Designing a minibinder against a DUF4180 domain-containing protein

A tryptophan on one helix of the target, a DUF4180 domain-containing protein, gives this site a broad nonpolar surface among charged neighbours. The 66-residue minibinder meets the site with two helices and an N-terminal loop.

Target sequence: MVMLAGLQVHVSESPLHDESEVVQAIVDAYYGHQAEWIAFTPEQLGDEFFELRTGRAGAITQKFVNYKMGLAVVGDIAERVARSTPLADWVRESNRGHNLLFAADLDQLAELLQHRQ

Starting binder: SPSRPFNFPSEEARQRARADFQERLQGRRQRAEEILAGGNITEEDEDLFQLYPILANLYAALFLNQ

The two are predicted to dock like this:
Amino acid sequence: MVMLAGLQVHVSESPLHDESEVVQAIVDAYYGHQAEWIAFTPEQLGDEFFELRTGRAGAITQKFVNYKMGLAVVGDIAERVARSTPLADWVRESNRGHNLLFAADLDQLAELLQHRQ
Amino acid sequence: SPSRPFNFPSEEARQRARADFQERLQGRRQRAEEILAGGNITEEDEDLFQLYPILANLYAALFLNQ
Repeated sequence: MVMLAGLQVHVSESPLHDESEVVQAIVDAYYGHQAEWIAFTPEQLGDEFFELRTGRAGAITQKFVNYKMGLAVVGDIAERVARSTPLADWVRESNRGHNLLFAADLDQLAELLQHRQ
Repeated sequence: SPSRPFNFPSEEARQRARADFQERLQGRRQRAEEILAGGNITEEDEDLFQLYPILANLYAALFLNQ
């Protein structure tokens, strides 16, 4: 599924194993799929992404910001959020913005893309 | 009016977003300074300390480097 709310969203088929793969994934999505957003599942991003003290979320999101690519996390993170107040804060803050969206499923992502305020 | 990343629907919306973000970012900075002054650094505090630079870099990219 690559079209959502009239936008080209590339739904990733591959996990992100390390930082060197992030830039390549962004370039491939932009040039290969003409995407403005890349969607990953929580499993594709891995547990360290959701443990803020690891620095992995910061490293990954910085690349998306630098290349002006939207990042969507699509899947159930309720248990992770329940265990970490800073993570819950980050999710809430991100969903107020214009570049990183956390959605339970693609239908919710479509809704957020239409009404990002 | 679909949401393209890093774009705002109007300059008014952009300025409102900037002011709101700056206020929340300053609040998080102040909270981090209070925790450091208290001297009891927990694992959750370390998670929170990583959040501030993530948001500060985003603020710069959205509002200062465009």

All structures and shifts in binding here are predictions, not measurements. Each variant changes the binder and is compared with the reference, the best design so far, initially the starting binder.

1. What follows from changing alanine 13 to serine and glutamate 44 to methionine? Ala13, in the first helix, makes no lasting target contact; Glu44, in the second, rests against target Pro86. Result: The variant is far inferior by the score, with no reliable placement on the target. Losing the Glu44 contact may matter, but neither change is tested alone.

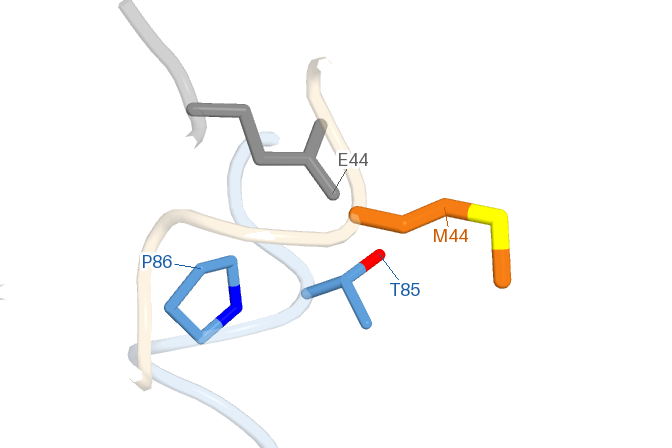
Glutamate 44 (gray) to methionine (orange) is overlaid on the reference pose beside target Thr85 and Pro86 (blue). Each close-up shows one of several predicted models, with close polar atoms joined by dashes; the description keeps to bonds found in a majority of the models.

2. How does the binder fare with phenylalanine 21 to asparagine and leucine 51 to methionine? First-helix Phe21 grazes target Glu93, while second-helix Leu51 lies against target Asp89 and Trp90. Result: By the score, this pair is far inferior, and its binding position is uncertain. Either a polar residue at 21 or a more flexible one at 51 could loosen nonpolar packing.

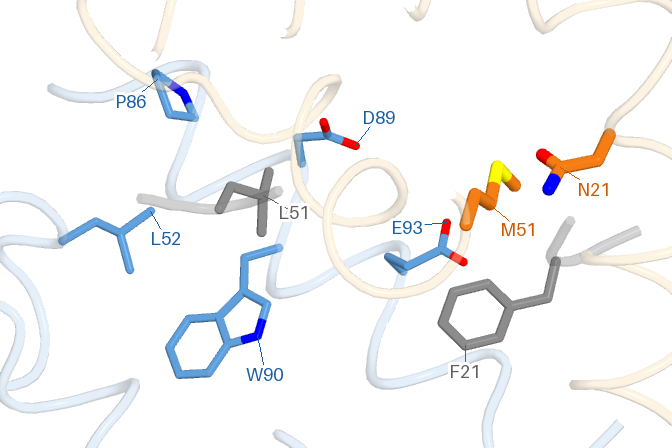
Leucine 51 to methionine and phenylalanine 21 to asparagine are overlaid near target Asp89, Trp90 and Glu93.

3. What about phenylalanine 21 to isoleucine with leucine 51 to phenylalanine? These replace the same residues, beside target Glu93 and against Asp89 and Trp90 respectively. Result: The variant is far inferior by the score and finds no convincing fit. Both positions stay hydrophobic, which suggests that shape matters at one or both.

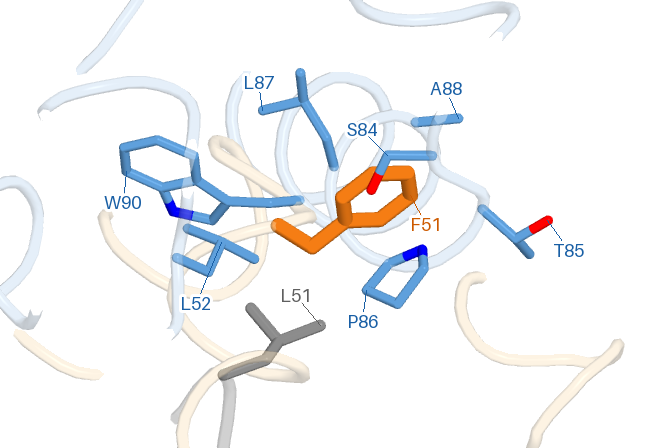
Leucine 51 to phenylalanine is superimposed near target Leu52, Pro86 and Trp90.

4. What does aspartate 47 to isoleucine do? Asp47, in the second helix, touches target Leu52, Arg53 and Pro86, forming a salt bridge with Arg53 and a hydrogen bond to its backbone. Result: Isoleucine is far inferior by the score, and no contacts can be trusted. Its hydrocarbon side chain can make neither polar interaction, a likely cause.

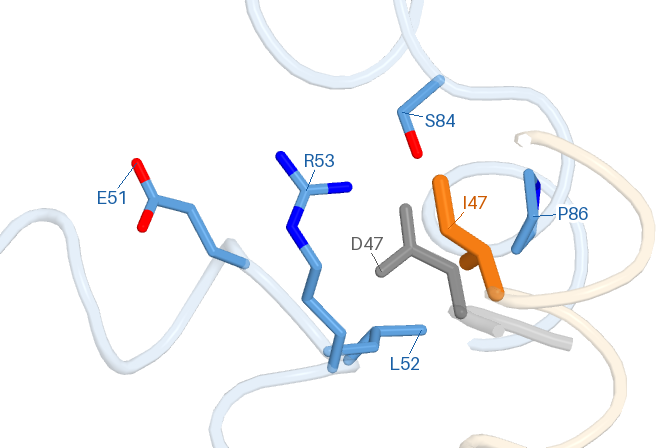
Aspartate 47 to isoleucine appears with target Leu52, Arg53 and Pro86.

5. How does aspartate 47 to alanine compare? This trims the side chain paired with target Arg53 to a methyl group. Result: Alanine also proves far inferior by the score, without a dependable pose. Since it adds no bulk, the missing carboxylate is a likelier explanation than crowding.

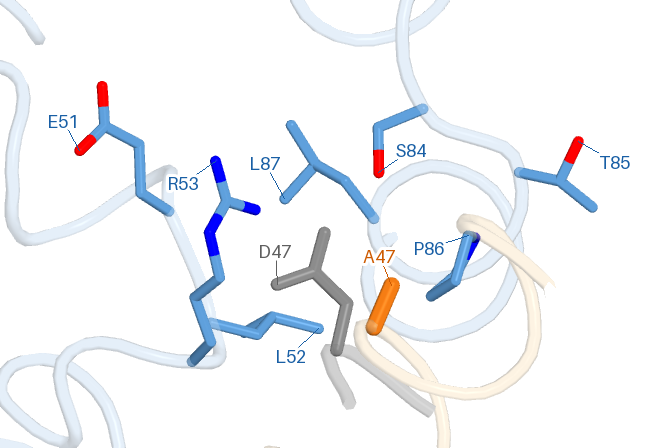
Aspartate 47 to alanine is overlaid beside target Leu52, Arg53 and Pro86.

6. What is the effect of isoleucine 54 to valine? Ile54, in the second helix, sits against target Gly58. Result: The variant is far inferior by the score and cannot be placed with confidence. Glycine has no side chain, so the binder may need isoleucine's extra reach to fill the space above it.

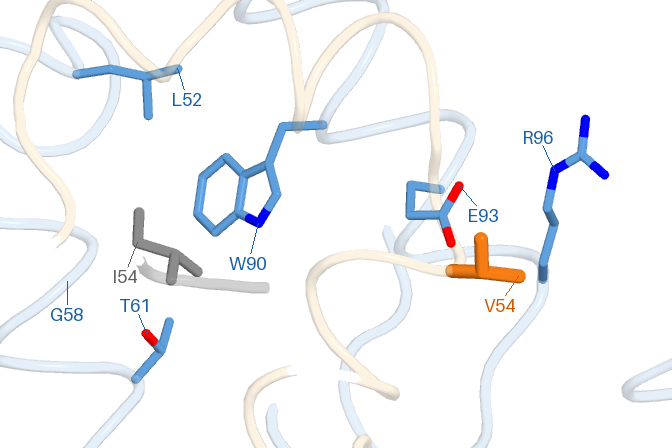
Isoleucine 54 to valine is superimposed near target Gly58, Thr61 and Trp90.

7. Where does aspartate 47 to tryptophan rank? A large aromatic group replaces the acid that meets target Leu52, Arg53 and Pro86. Result: It is far inferior by the score, with no settled arrangement. Small, branched and aromatic replacements share this outcome, pointing to aspartate's charge and hydrogen bonding.

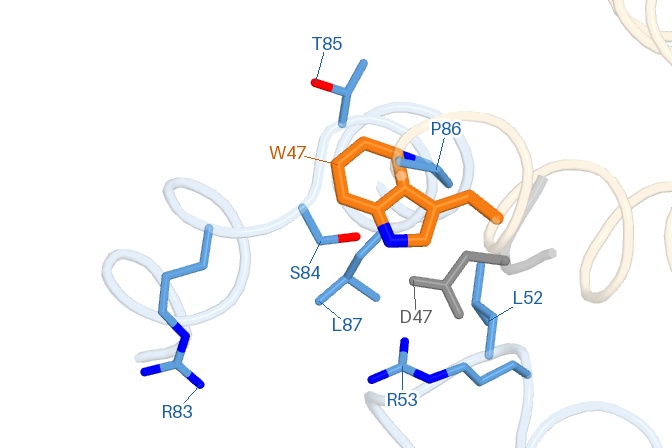
Aspartate 47 to tryptophan is overlaid near target Arg53, Ser84 and Pro86.

8. What happens with phenylalanine 6 to glutamine and arginine 24 to tyrosine? Loop residue Phe6 nestles among target Val65, Lys68, Met69 and Asn99 and shares a backbone hydrogen bond with His98. First-helix Arg24 forms a salt bridge with target Glu93 and touches the like-charged Arg96. Result: The combination is far inferior by the score, its interface unresolved. Lost ring packing, the lost salt bridge or both could be responsible.

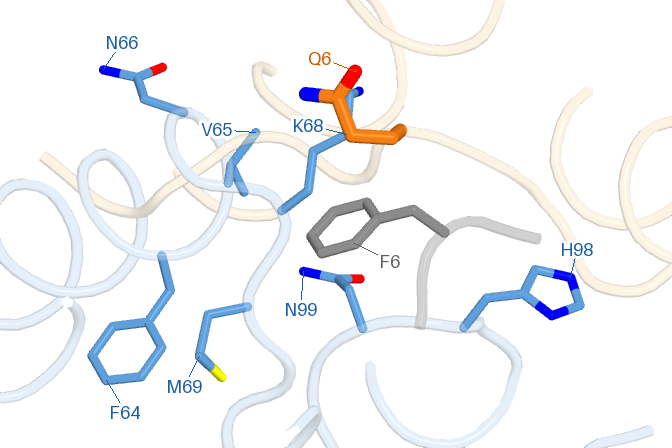
Phenylalanine 6 to glutamine is superimposed among target Val65, Lys68, Met69 and Asn99.

9. How does the loop respond to proline 5 to tyrosine? Pro5 lies against target Glu36, Trp37 and Gly70. Result: Tyrosine is far inferior by the score, and no clear binding mode emerges. Proline restricts the backbone, so it may hold the loop in a shape that fits this patch.

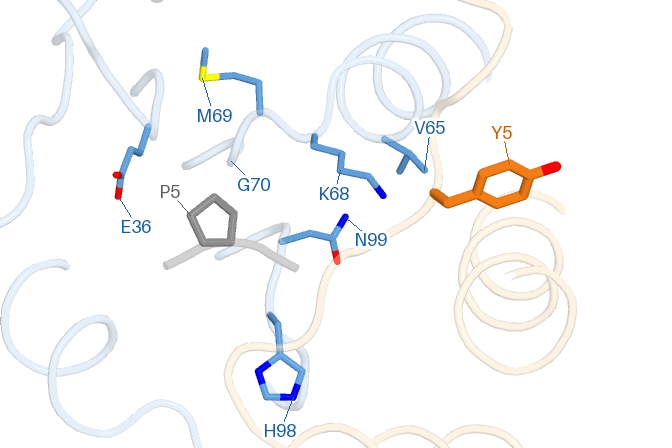
Proline 5 to tyrosine is overlaid near target Glu36, Met69 and Gly70.

10. What comes of phenylalanine 6 to methionine with glutamate 44 to leucine? Phe6 occupies the patch around target Val65 and Met69, and Glu44 touches target Pro86. Result: By the score the variant is far inferior, and its contacts are uncertain. Methionine may substitute poorly for a flat ring, though the leucine could also be responsible.

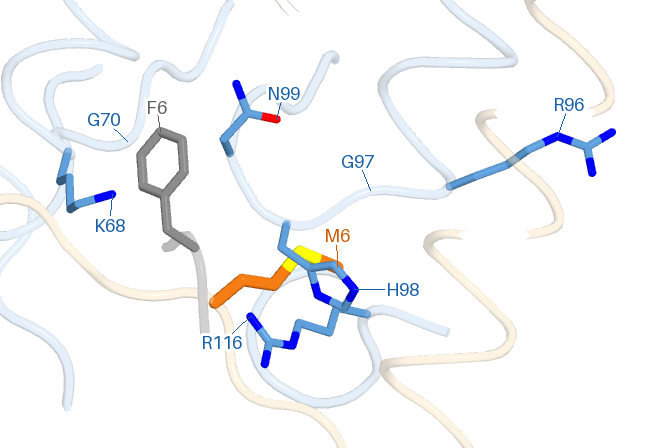
Phenylalanine 6 to methionine is superimposed beside target Lys68, His98 and Asn99.

11. What does glutamate 46 to methionine bring? Glu46, in the second helix, only brushes target Arg53. Result: The change is far inferior by the score, leaving no trustworthy pose. So light a contact does not explain this, although negative charge near Arg53 may help.

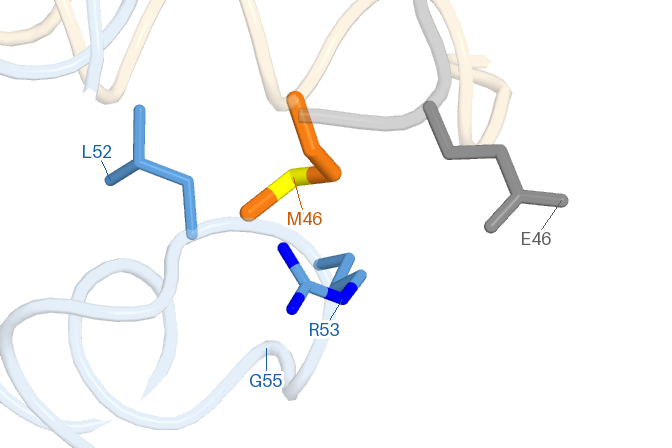
Glutamate 46 to methionine is overlaid near target Leu52, Arg53 and Gly55.

12. How do arginine 4 to histidine and phenylalanine 6 to proline perform? In the loop, Arg4 forms a salt bridge with target Glu36, and its backbone bonds to Arg116. Phe6 meets the target's Val65 patch and His98 backbone. Result: Together they are far inferior by the score, with no credible placement. Histidine is mostly uncharged and proline lacks a backbone amide hydrogen, so either could unfasten the loop.

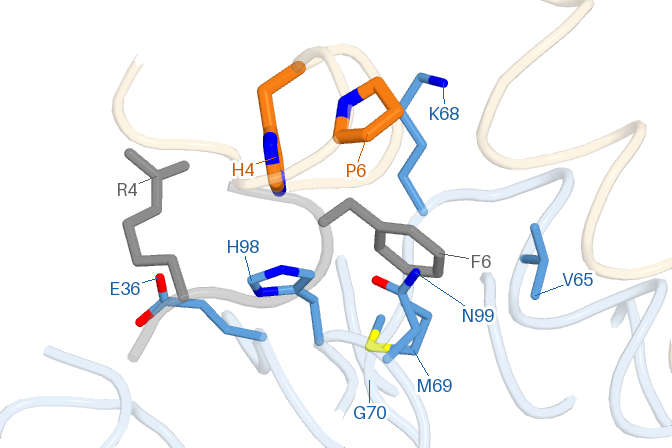
Phenylalanine 6 to proline and arginine 4 to histidine appear with target Glu36, Val65 and His98.

13. What about proline 5 to phenylalanine? This offers target Glu36, Trp37 and Gly70, the partners of Pro5, a ring without tyrosine's hydroxyl. Result: Phenylalanine is far inferior by the score, its position on the target unclear. Both aromatics fare alike, suggesting excess bulk or lost backbone rigidity.

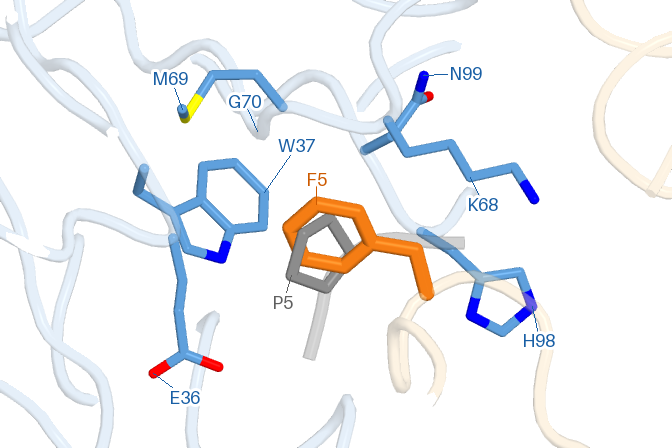
Proline 5 to phenylalanine is shown with target Glu36, Trp37 and Gly70.

14. How does arginine 16 to lysine with leucine 55 to glutamate turn out? First-helix Arg16 has no persistent target partner; second-helix Leu55 leans on target Glu93. Result: The pair is far inferior by the score and yields no reliable complex. Repulsion between the new glutamate and target Glu93 is plausible, but that change is not isolated.

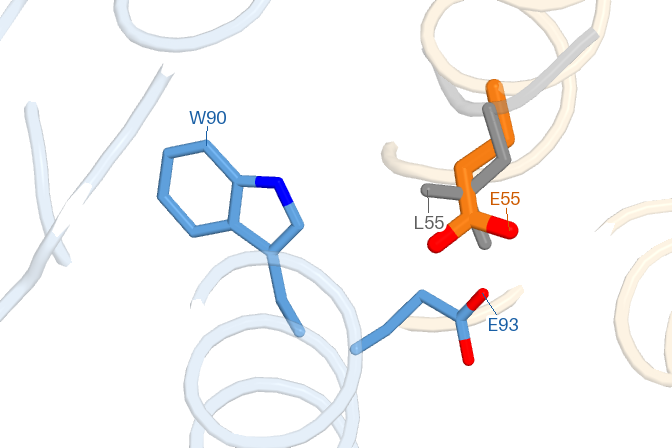
Leucine 55 to glutamate is superimposed beside target Trp90 and Glu93.

15. What follows from serine 3 to glutamate? Ser3, in the loop, rests against target Arg116. Result: Glutamate is far inferior by the score, with no well-defined interface. An acid near arginine might be expected to form a salt bridge, but the longer, charged side chain may not fit here.

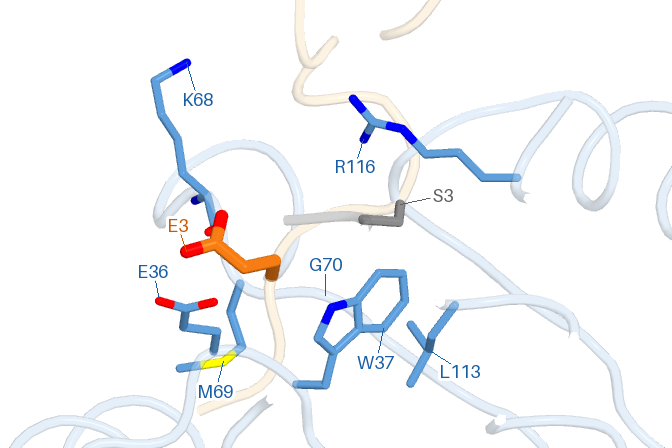
Serine 3 to glutamate is overlaid near target Glu36, Leu113 and Arg116.

16. What does arginine 28 to tyrosine do? Arg28, in the first helix, forms salt bridges with target Asp89 and Glu93. Result: The variant is superior by the score and becomes the reference. Tyr28 lies against both acids and hydrogen-bonds to Glu93. Elsewhere, hydrogen bonds appear from the binder's Asn7 backbone to target His98 and from binder Asp47 to the target's Leu52 backbone, while binder Leu51 leaves target Asp89. A rigid ring with a polar tip may offer more than exposed salt bridges, for which water competes.

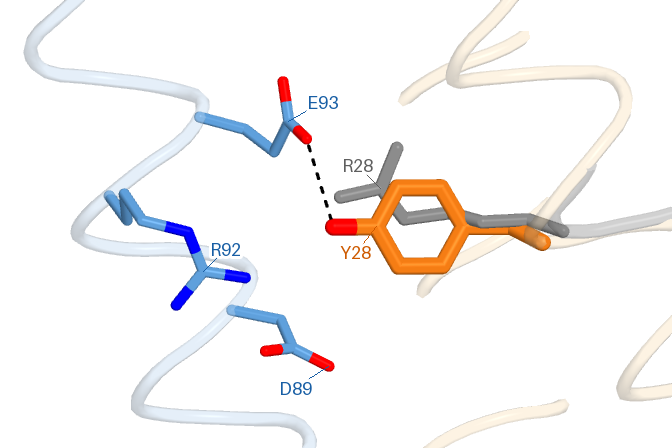
Arginine 28 to tyrosine appears with target Asp89, Arg92 and Glu93.

17. With Tyr28 carried forward, how do proline 5 to asparagine and phenylalanine 6 to serine fare? Pro5 touches target Glu36, Trp37 and Gly70, and Phe6 covers the target's Val65 patch. Result: This variant is far inferior by the score and lacks a dependable pose. Small polar residues probably cannot replace the loop's packing, though their separate effects are unknown.

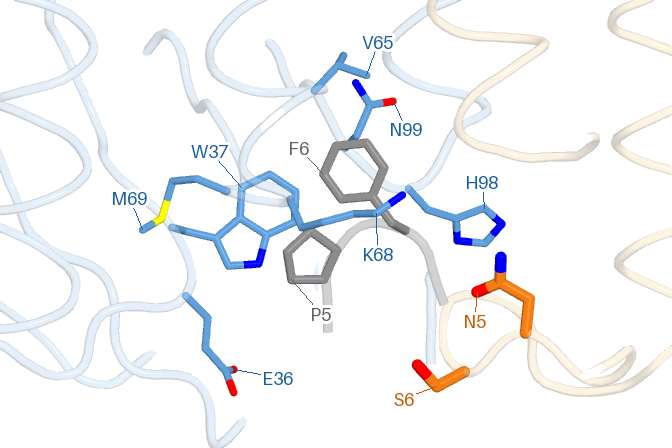
Phenylalanine 6 to serine and proline 5 to asparagine are overlaid near target Trp37, Val65 and Met69.

18. What comes of serine 3 to alanine with proline 53 to leucine? In the current reference, Ser3 touches target Leu7 and Gln117, while second-helix Pro53 has no lasting target contact. Result: The variant is far superior by the score, and both changes join Tyr28 in the reference. Ala3 settles against target Leu113, and Leu53 makes no regular contact. Binder Asp47 gains packing against target Arg53, while hydrogen bonds from binder Asn7 to target His98 and binder Asn57 to target Gln62 disappear. Alanine may suit its nonpolar neighbour, and removing proline may steady the helix, but neither can be credited alone.

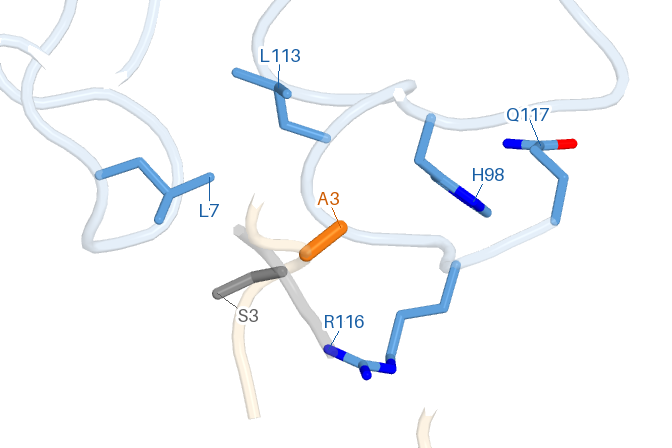
Serine 3 to alanine is shown with target Leu7, Leu113 and Gln117.

19. How does proline 9 to glutamine with leucine 58 to methionine compare? Loop residue Pro9 skims target Arg116, and second-helix Leu58 rests on target Asn99. Result: The variant is inferior by the score, so the reference stands. Gln9 has no consistent partner, and Met58 only grazes target Gln62, Val65 and Asn99. The binder shifts: its Leu48 and Ala61 meet target Pro86 and Val65, and its Tyr59 hydrogen-bonds to target Glu93, but its Pro5 leaves target Glu36, Trp37 and Gly70. The lost loop packing may outweigh these gains.

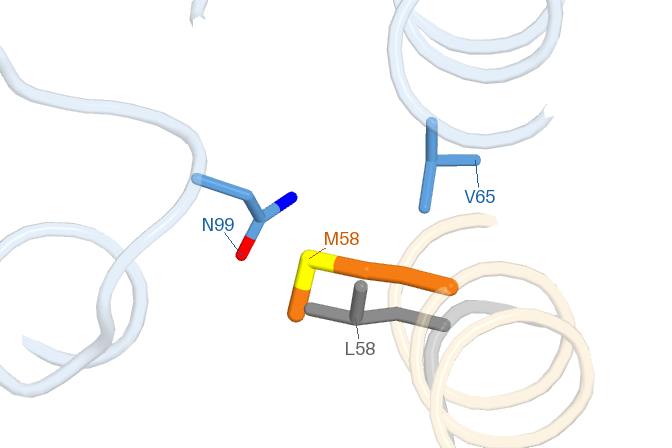
Leucine 58 to methionine appears with target Val65 and Asn99.

The best design overall is variant 18, far superior to the start by the score and with a confidently predicted interface. It carries serine 3 to alanine, arginine 28 to tyrosine and proline 53 to leucine.

Final binder: SPARPFNFPSEEARQRARADFQERLQGYRQRAEEILAGGNITEEDEDLFQLYLILANLYAALFLNQ

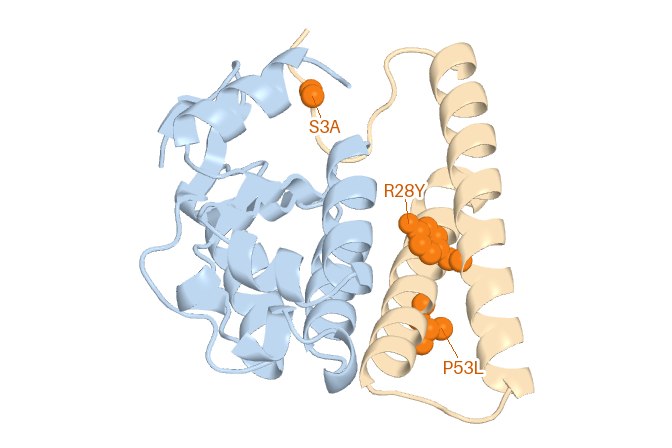
The final complex shows the target in pale blue, the binder in pale orange and the changed side chains as orange spheres.

What does this target want from a binder? Around target Arg53, the predictions favor acids: binder Asp47 for its salt bridge and hydrogen bond to the backbone, with Glu46 nearby and the untested Glu43 adding another salt bridge. Around target Trp90 and Gly58, they favor closely fitting aliphatic side chains, binder Ile54 and, on evidence from paired changes only, Leu51. Beside target Asp89 and Glu93, they prefer tyrosine to arginine at binder position 28, with binder Arg24 and Leu55 also meeting Glu93.

In the binder's loop, the predictions favor compact, rigid Pro5 and probably aromatic Phe6, which is never changed alone. Small Ala3 and helix-friendly Leu53 are favored as a pair. They argue against uncharged replacements at binder positions 46 and 47, a shorter side chain at 54, aromatic bulk at 5 and glutamate at 3.